Editing a minibinder against an ATP synthase delta/epsilon subunit protein

The target is the ATP synthase F1 complex delta/epsilon subunit N-terminal domain-containing protein from Candidatus Blackburnbacteria.

Target sequence: MVFHLFISSPFQKLYEGDVEYVSSENSSGKFDILPHHANFISIIEDKEIIAKTANGKVETFKFLKAIMLFQDNSLKIYTDLSPSYSESIL

Starting binder: SDNDLHLLIELEENGETVYLVIIVEKDLSLRALKSSKSEEAKEIDPNSDNVQASYDPETGILTVIVGDETFKRLLKQ

This is the structural model for those sequences.
């Protein structure tokens, strides 16, 4: 079972794909998101976001500030972090 | 581009850091998410309470007014 993960900065898509779970940490502690999770919003501040992809890989992300929105078996993560290298919209 | 257009704003309310994210959907409608450490994160109306948000697709500029502060970001050219 999987859900859709989408991670975006204001200028660029950073990741998109199906995942088996996402794990991270908020002010209430560590948490896991599984497929068909209840609707949920959380802020993530300088903590790892770990995703187990549908093909068995582990992806790790870390942002100074990000907000998560889980809805309709989909997790969207919005960050204000620019990558350390330059990126073109074009 | 493939991204979701948005603006993340860090604010202070009653001595506490608050995050406001304005999201521009593909149909150009707006959503607003608000979060702080002391309150459960929630979706709010982007044009009620202390928040007024608008996106101009001709200029690509998102404007968000929070109380007396105005935040603008060029999201698309």
């Amino acid at each position: 079972m999987v859900f859709h993960l989408f991670i975006s900065s204001p200028f660029q898509k950073l990741y998109e794909g199906d995942v088996e779970y996402v794990s991270s940490e908020n002010s209430s502690g560590k948490f896991d998101i599984l497929p068909h999770h209840a609707n949920f919003i959380s802020i993530i501040e300088d903590k790892e976001i770990i995703a187990k992809t549908a093909n068995g890989k582990v992806e790790t992300f870390k942002f100074l500030k990000a907000i998560m929105l889980f809805q309709d078996n989909s997790l969207k993560i919005y960050t204000d972090l620019s990558p350390s290298y330059s990126e073109s919209i074009l | 581009s493939d991204n979701d257009l948005h603006l993340l704003i860090e604010l202070e309310e009653n001595g506490e850091t608050v995050y406001l994210v304005i999201i521009v959907e593909k149909d150009l409608s707006l959503r607003a998410l608000k979060s702080s450490k002391s309150e459960e994160a929630k979706e709010i109306d982007p044009n009620s309470d202390n928040v007024q948000a608008s996106y101009d697709p001709e200029t690509g500029i998102l404007t968000v007014i929070v109380g007396d502060e105005t935040f603008k970001r060029l999201l698309k050219q």

No experiment stands behind the structures or binding outcomes here; all are computed predictions.

Variant 1. Problem: In the starting binder, Tyr19 touches target Ile43 and Lys65 and hydrogen-bonds to target Glu45, while Arg73 forms a salt bridge with target Asp80. Is binding gained or reduced with Tyr19 to Ser and Arg73 to Leu? Solution: Sharply reduced, in the prediction. No reliable complex emerges, perhaps because serine lacks the ring's reach and leucine cannot pair with an acid.

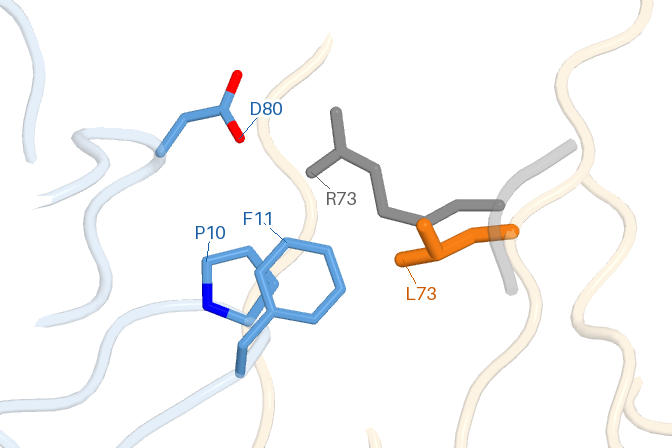
Arg73 to Leu, overlaid on the earlier pose, with the old side chain gray, the new one orange, and target Pro10, Phe11 and Asp80 blue. Only one of the repeated predictions is pictured each time, with dashes for its possible hydrogen bonds; the discussion ignores those that don't recur across predictions.

Variant 2. Problem: Binder Asp4 and Arg73 pair with target Lys76 and Asp80, Arg31 hydrogen-bonds to target Gln71, and Lys42 grazes target Ile41. Could Asp4 to Arg, Arg31 to Leu, Lys42 to Val and Arg73 to Tyr give a tighter hold? Solution: No, a far looser hold is predicted. The binder's placement becomes uncertain, plausibly because three polar pairings are disrupted and a positive charge now faces target Lys76.

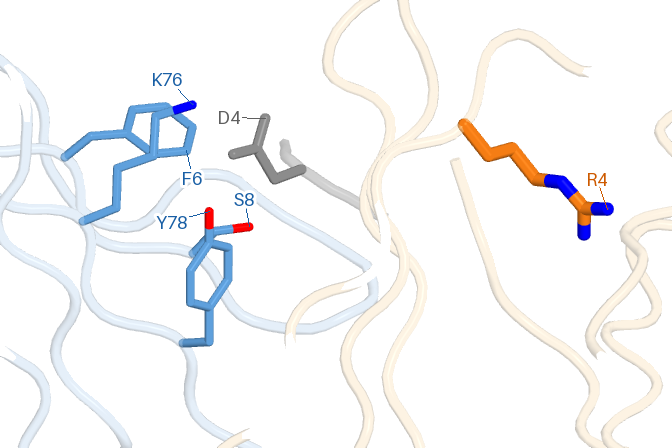
Asp4 to Arg, overlaid on the earlier pose, with target Phe6, Ser8, Lys76 and Tyr78.

Variant 3. Problem: Binder His6 lies against target Ser8, Ser9, Pro10 and Tyr78, Tyr19 and Ser35 meet target Ile43, and Glu43 brushes target Ile41. Would His6 to Val, Tyr19 to Val, Ser35 to Trp and Glu43 to Val make binding weaker or stronger? Solution: Much weaker, the prediction says. No dependable contacts remain to inspect, but losing two rings or crowding in tryptophan could spoil the fit.

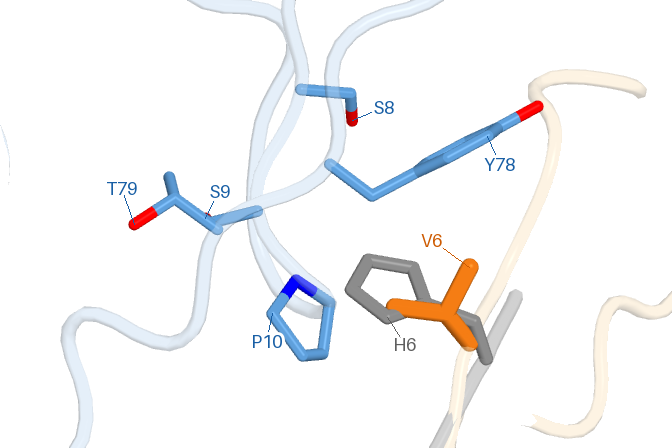
His6 to Val, with target Ser8, Ser9, Pro10, Tyr78 and Thr79.

Variant 4. Problem: Binder His6 also hydrogen-bonds to the backbone of target Thr79. Leu8 touches target Asp80, and Ala41 rests on target Ile41, which binder Lys42 grazes. Is binding gained or reduced with His6 to Met, Leu8 to Arg, Ala41 to Ile and Lys42 to Arg? Solution: Predicted binding is greatly reduced. The binder finds no convincing position, possibly because its positions 8 and 41 lack room for larger residues.

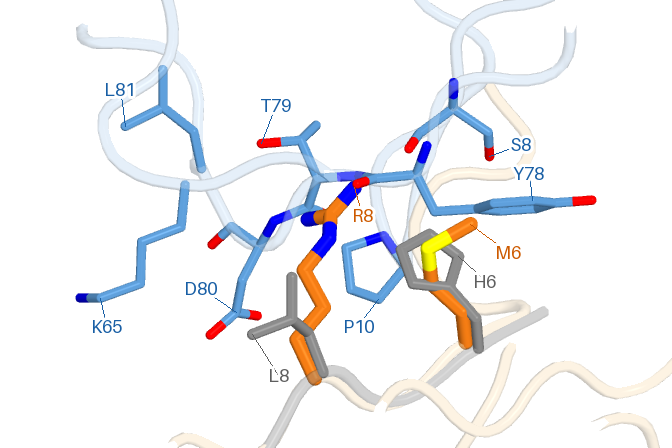
His6 to Met and Leu8 to Arg, overlaid on the earlier pose, with target Pro10, Lys65, Tyr78 and Asp80.

Variant 5. Problem: Binder Asp4 and His6 both contact target Ser8 and Tyr78. Could Asp4 to Trp and His6 to Asn tighten the hold? Solution: No, the modelled hold is looser. The complex is poorly defined. Tryptophan cannot keep the salt bridge to target Lys76 and asparagine offers less surface than histidine, so either may contribute.

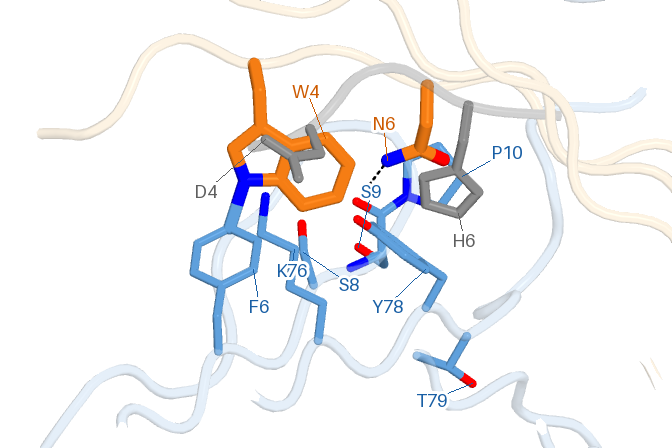
Asp4 to Trp and His6 to Asn, with target Ser8, Pro10, Lys76 and Tyr78.

Variant 6. Problem: Binder His6 sits against target Pro10 and Tyr78, and loop residue Lys37 pairs with target Glu45. Would a variant with His6 to Leu and Lys37 to Leu bind more weakly or more strongly? Solution: More weakly, by prediction, so the start remains the best design so far. No trustworthy arrangement appears; the leucines may cost polar bonds without adding useful packing.

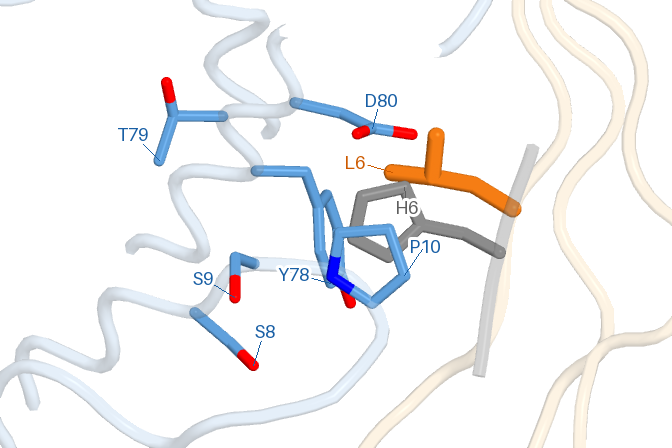
His6 to Leu, with target Ser8, Pro10, Tyr78 and Thr79.

Variant 7. Problem: Ser35, on the binder's third strand, touches target Ile43, while Leu74 skims target Phe11. Is binding gained or reduced with Ser35 to Leu and Leu74 to Trp? Solution: Gained, in the prediction, and both edits carry forward. Leu35 reaches target Ile41, Ser42, Ile43 and Ile67, whereas Trp74 still only skims target Phe11. Covering that hydrophobic patch is the likelier cause, though the edits come together and neighbouring contacts also shift.

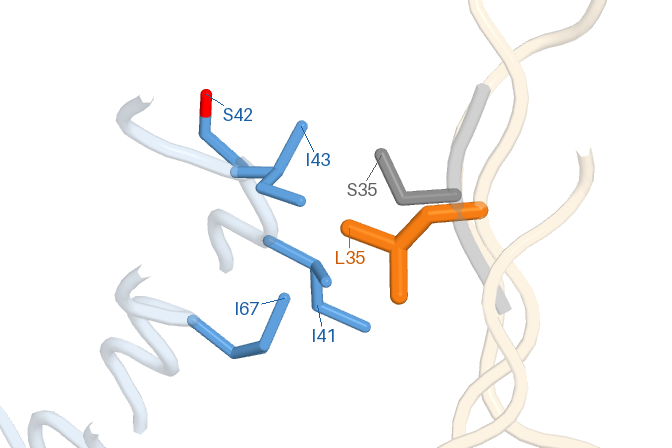
Ser35 to Leu, with target Ile41, Ser42, Ile43 and Ile67.

Variant 8. Problem: Binder Asn3 now touches target Lys13, Leu33 covers target Ile41 and Leu69, and Leu5 and Leu75 graze target Pro10. Could Asn3 to Arg, Leu5 to Phe, Leu33 to Asp and Leu75 to Glu give a tighter hold? Solution: No, a much looser one is expected. The binder has no clear placement. Asp33 is a reasonable suspect, since burying a charge against hydrophobic residues is costly.

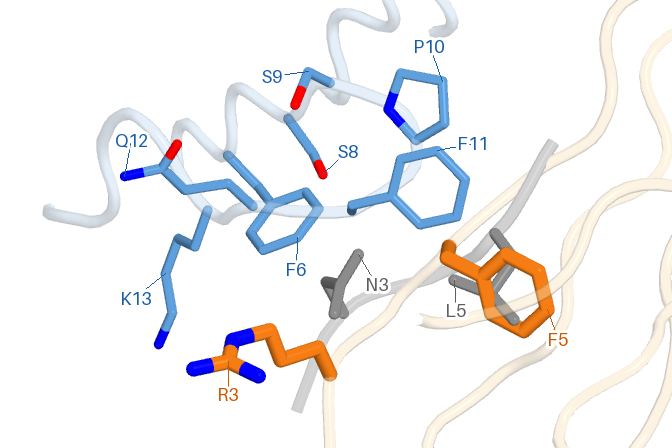
Asn3 to Arg and Leu5 to Phe, with target Pro10, Phe11, Gln12 and Lys13.

Variant 9. Problem: Binder Leu8 contacts target Lys65, Ile67 and Asp80, and Leu75 brushes target Pro10. Would Leu8 to Asn and Leu75 to Trp make binding weaker than in the best design so far, or stronger? Solution: Weaker, as computed. Asn8 keeps only target Asp80, and Trp75 stays peripheral. New polar bonds elsewhere, including binder Glu25 with target Lys76, apparently fail to repay the lost packing.

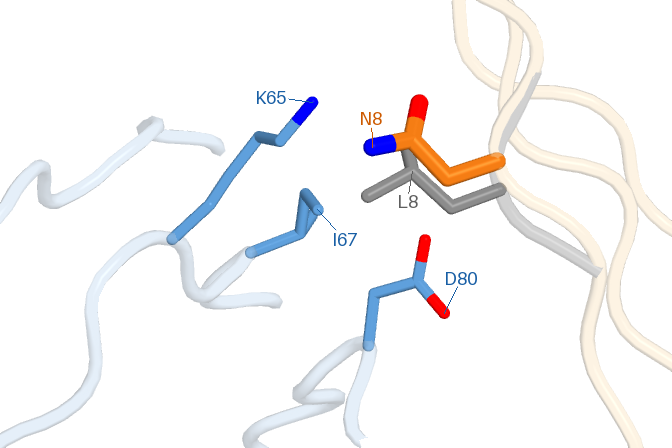
Leu8 to Asn, with target Lys65, Ile67 and Asp80.

Variant 10. Problem: In a binder loop, Ala41 rests on target Ile41, while Glu40 has no lasting partner. Is binding gained or reduced with Glu40 to Asp and Ala41 to Leu? Solution: Heavily reduced, the prediction says. No reliable complex forms. As in variant 4, a larger residue may not fit at binder position 41, though neither variant isolates that edit.

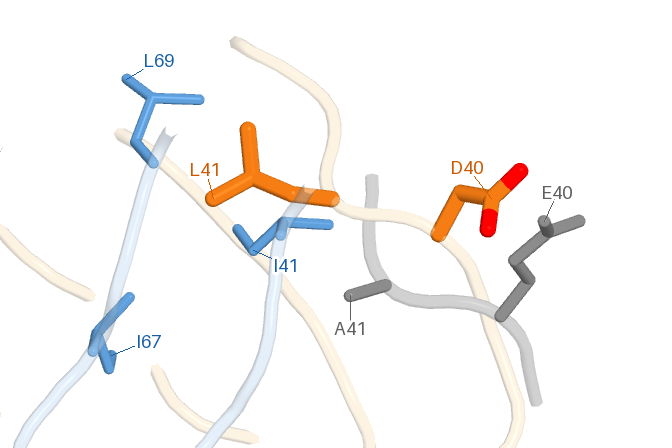
Ala41 to Leu and Glu40 to Asp, with target Ile41, Ile67 and Leu69.

Variant 11. Problem: Binder Arg31 bonds to target Gln71, Leu35 covers the target's isoleucine patch, and Lys42 and Leu75 graze target Ile41 and Pro10, respectively. Could Arg31 to Val, Leu35 to Glu, Lys42 to Phe and Leu75 to Val tighten the hold? Solution: No, the predicted hold is far looser. The binder's position is unresolved, plausibly because glutamate brings charge onto the hydrophobic patch.

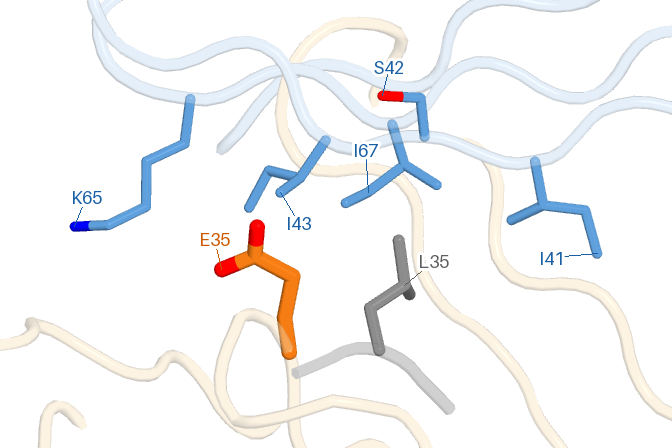
Leu35 to Glu, overlaid on the earlier pose, with target Ile41, Ile43 and Ile67.

Variant 12. Problem: Binder Val21 touches target Ile67, Arg31 bonds to target Gln71, Lys37 now just brushes target Glu45, and Ser1 has no regular partner. Would Ser1 to Gly, Val21 to Leu, Arg31 to Met and Lys37 to Asp make binding weaker or stronger? Solution: Weaker, by prediction. Leu21 adds target Tyr78, but Met31 and Asp37 only skim target Leu69 and Ser27. Losing the hydrogen bond may outweigh the extra packing.

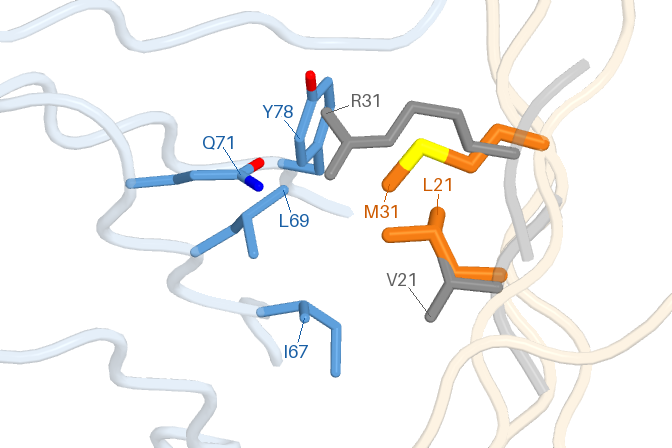
Val21 to Leu and Arg31 to Met, with target Ile67, Leu69, Gln71 and Tyr78.

Variant 13. Problem: Binder Leu5 grazes target Pro10, Lys42 and Glu43 graze target Ile41, and Arg73 currently lacks a stable contact. Is binding gained or reduced with Leu5 to Ile, Lys42 to Tyr, Glu43 to Arg and Arg73 to Lys? Solution: Reduced, as modelled. Lys73 brushes target Pro10, Asp80 and Ile89, and the other three make no lasting contact. These marginal changes do not explain the decline.

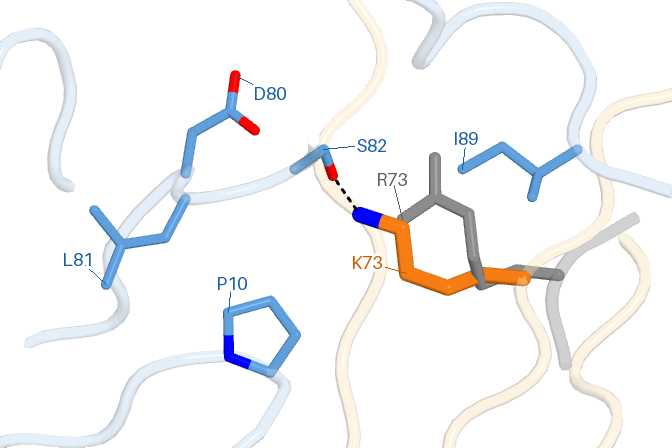
Arg73 to Lys, with target Pro10, Asp80 and Ile89.

Variant 14. Problem: Binder Asn3 touches target Lys13, Leu5 skims target Pro10, His6 engages target Ser9, Pro10, Tyr78 and Thr79, and Arg73 is unpaired. Could Asn3 to Leu, Leu5 to Ile, His6 to Ser and Arg73 to Asn give a tighter hold? Solution: No, a looser hold is computed. The binder shifts, Leu3 meets target Gln12, and Ser6 scarcely reaches target Pro10 and Tyr78. Serine is probably too small to replace the ring.

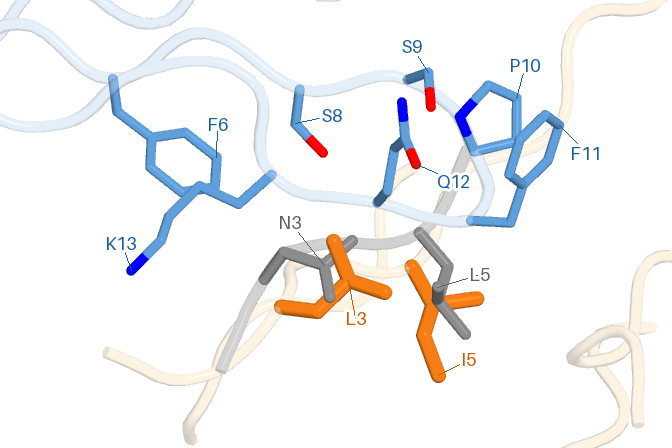
Asn3 to Leu and Leu5 to Ile, with target Pro10, Phe11, Gln12 and Lys13.

Variant 15. Problem: Binder Lys37 and Trp74 lightly touch target Glu45 and Phe11, while binder Leu7 and Gln52 make no consistent contact. Would Leu7 to Lys, Lys37 to Pro, Gln52 to Asn and Trp74 to Thr make binding weaker or stronger? Solution: Weaker, the prediction suggests. Pro37 loses its light contact and Thr74 keeps its own. The interface explains little, so the cost may lie in the binder's fold.

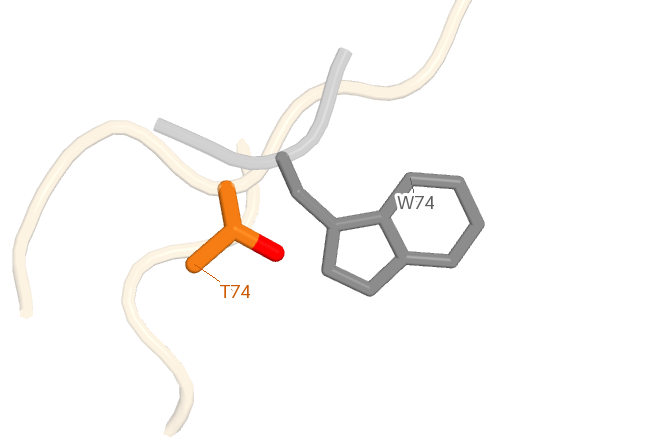
Trp74 to Thr, with no target residue near enough to draw.

Variant 16. Problem: Binder His6 bonds to the backbone of target Thr79, Leu35 covers the target's isoleucines, Trp74 skims target Phe11, and Ser48 has no steady partner. Is binding gained or reduced with His6 to Phe, Leu35 to Ser, Ser48 to Gly and Trp74 to Asn? Solution: Predicted binding is reduced. Binder Phe6 spreads over target Ser8, Ser9, Pro10, Tyr78 and Thr79 without the hydrogen bond, while Ser35 keeps only target Ile43. Uncovering the hydrophobic patch is a likely cost.

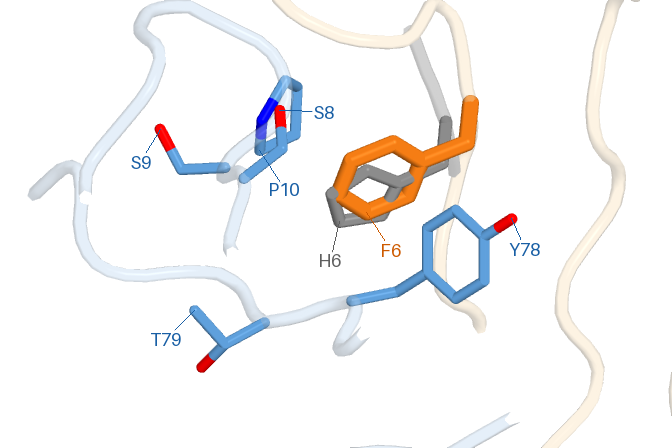
His6 to Phe, with target Ser8, Ser9, Pro10, Tyr78 and Thr79.

Variant 17. Problem: Binder Asn3 touches target Lys13, His6 engages target Ser9, Pro10, Tyr78 and Thr79, Trp74 grazes target Phe11, and Leu7 has no lasting contact. Could Asn3 to Tyr, His6 to Phe, Leu7 to Phe and Trp74 to Ile tighten the hold? Solution: Yes, a far tighter hold is predicted, and all four edits join the best design so far. Tyr3 lies against target Phe11 and Gln12, and binder Phe6 packs as in variant 16, this time with Leu35 retained. Binder Phe7 and Ile74 add no contacts. The two interface rings probably help, but no single edit can take the credit.

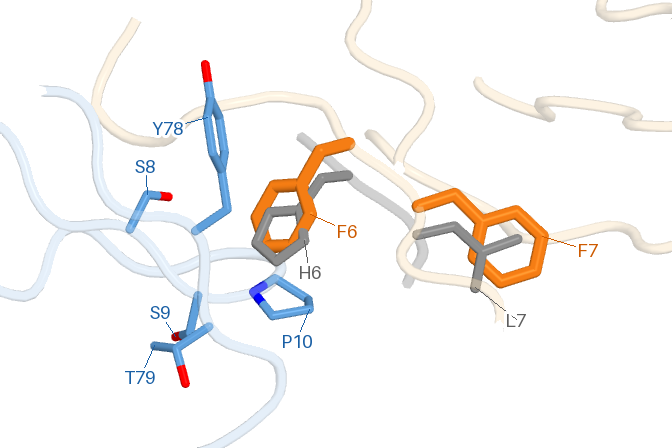
His6 to Phe and Leu7 to Phe, with target Ser8, Ser9, Pro10, Tyr78 and Thr79.

Variant 18. Problem: Binder Asp2 brushes target Phe6 and Lys13, Tyr3 meets target Phe11 and Gln12, and Leu8 and Leu35 share target Ile67. Would Asp2 to Glu, Tyr3 to Arg, Leu8 to Ile and Leu35 to Ser make binding weaker or stronger? Solution: Far weaker, as computed. Glu2 stays peripheral and Arg3 adds a hydrogen bond to the backbone of target Pro10, but Ile8 moves to target Lys65 and Ser35 retains only target Ile43. Lost hydrophobic cover again seems the likeliest reason.

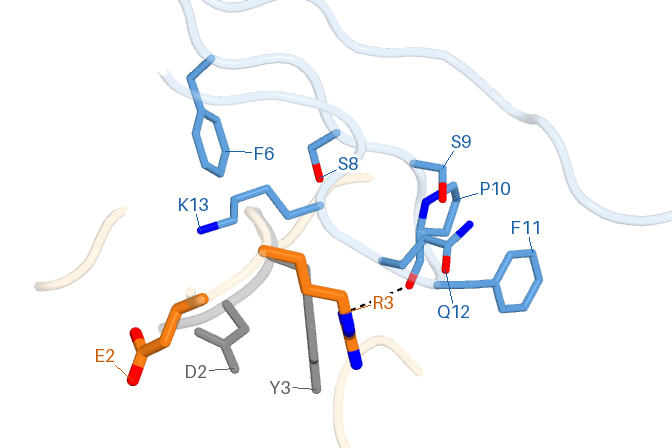
Tyr3 to Arg and Asp2 to Glu, with target Phe6, Pro10, Phe11, Gln12 and Lys13.

Variant 19. Problem: Binder Asp4 touches target Phe6, Ser8 and Tyr78 and pairs with target Lys76, while Val21 rests on target Ile67. Is binding gained or reduced with Asp4 to Ser and Val21 to Ile? Solution: Greatly reduced, in the prediction. Ser4 keeps target Tyr78 and a backbone hydrogen bond to target Ser8, but loses the salt bridge. Ile21 adds target Tyr78, while binder Leu33 leaves target Leu69. The missing charge is the leading suspect, although the bulkier isoleucine may contribute.

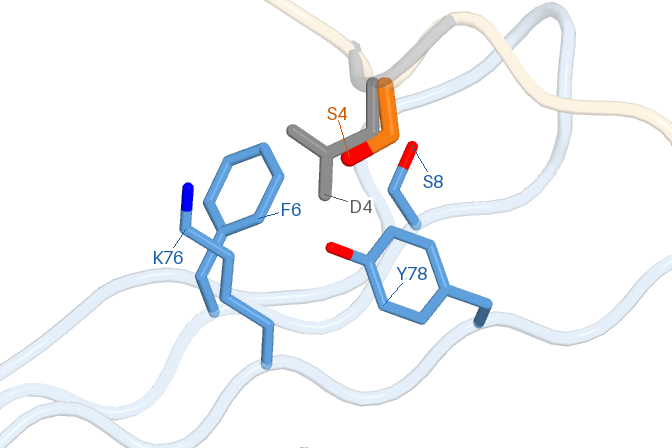
Asp4 to Ser, with target Phe6, Ser8, Lys76 and Tyr78.

The best design overall is variant 17, predicted to bind far better than the start. Its net edits are Asn3 to Tyr, His6 to Phe, Leu7 to Phe, Ser35 to Leu and Leu74 to Ile.

Final binder: SDYDLFFLIELEENGETVYLVIIVEKDLSLRALKLSKSEEAKEIDPNSDNVQASYDPETGILTVIVGDETFKRILKQ

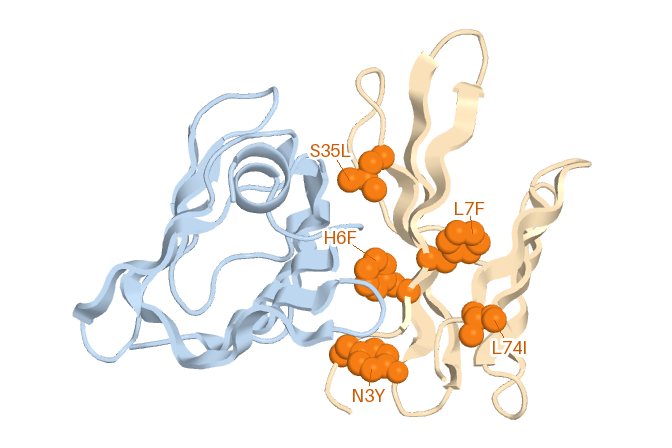
The final complex, with the target pale blue, the binder pale orange and side chains that differ from the start as orange spheres.

The predictions favor a binder that covers the target's hydrophobic strands. Leucine at binder position 35, spanning target Ile41, Ile43 and Ile67, has the most consistent support. Binder Leu8, Tyr19, Val21, Leu33 and a small Ala41 complete that cover. Aromatic rings appear to suit a second area, with binder Phe6 against target Pro10 and Tyr78, and binder Tyr3 against target Phe11 and Gln12.

Around this packing, the favored design keeps polar partners: binder Asp4 with target Lys76, Glu10 with target Lys65, Arg31 with target Gln71, and Arg73 with target Asp80. Every variant combines edits, so lessons about single positions remain inferences. With that caution, the predictions argue against replacing the acid at binder position 4, removing the ring at 6 or 19, enlarging 41, or placing polar or charged side chains at 8, 33 or 35.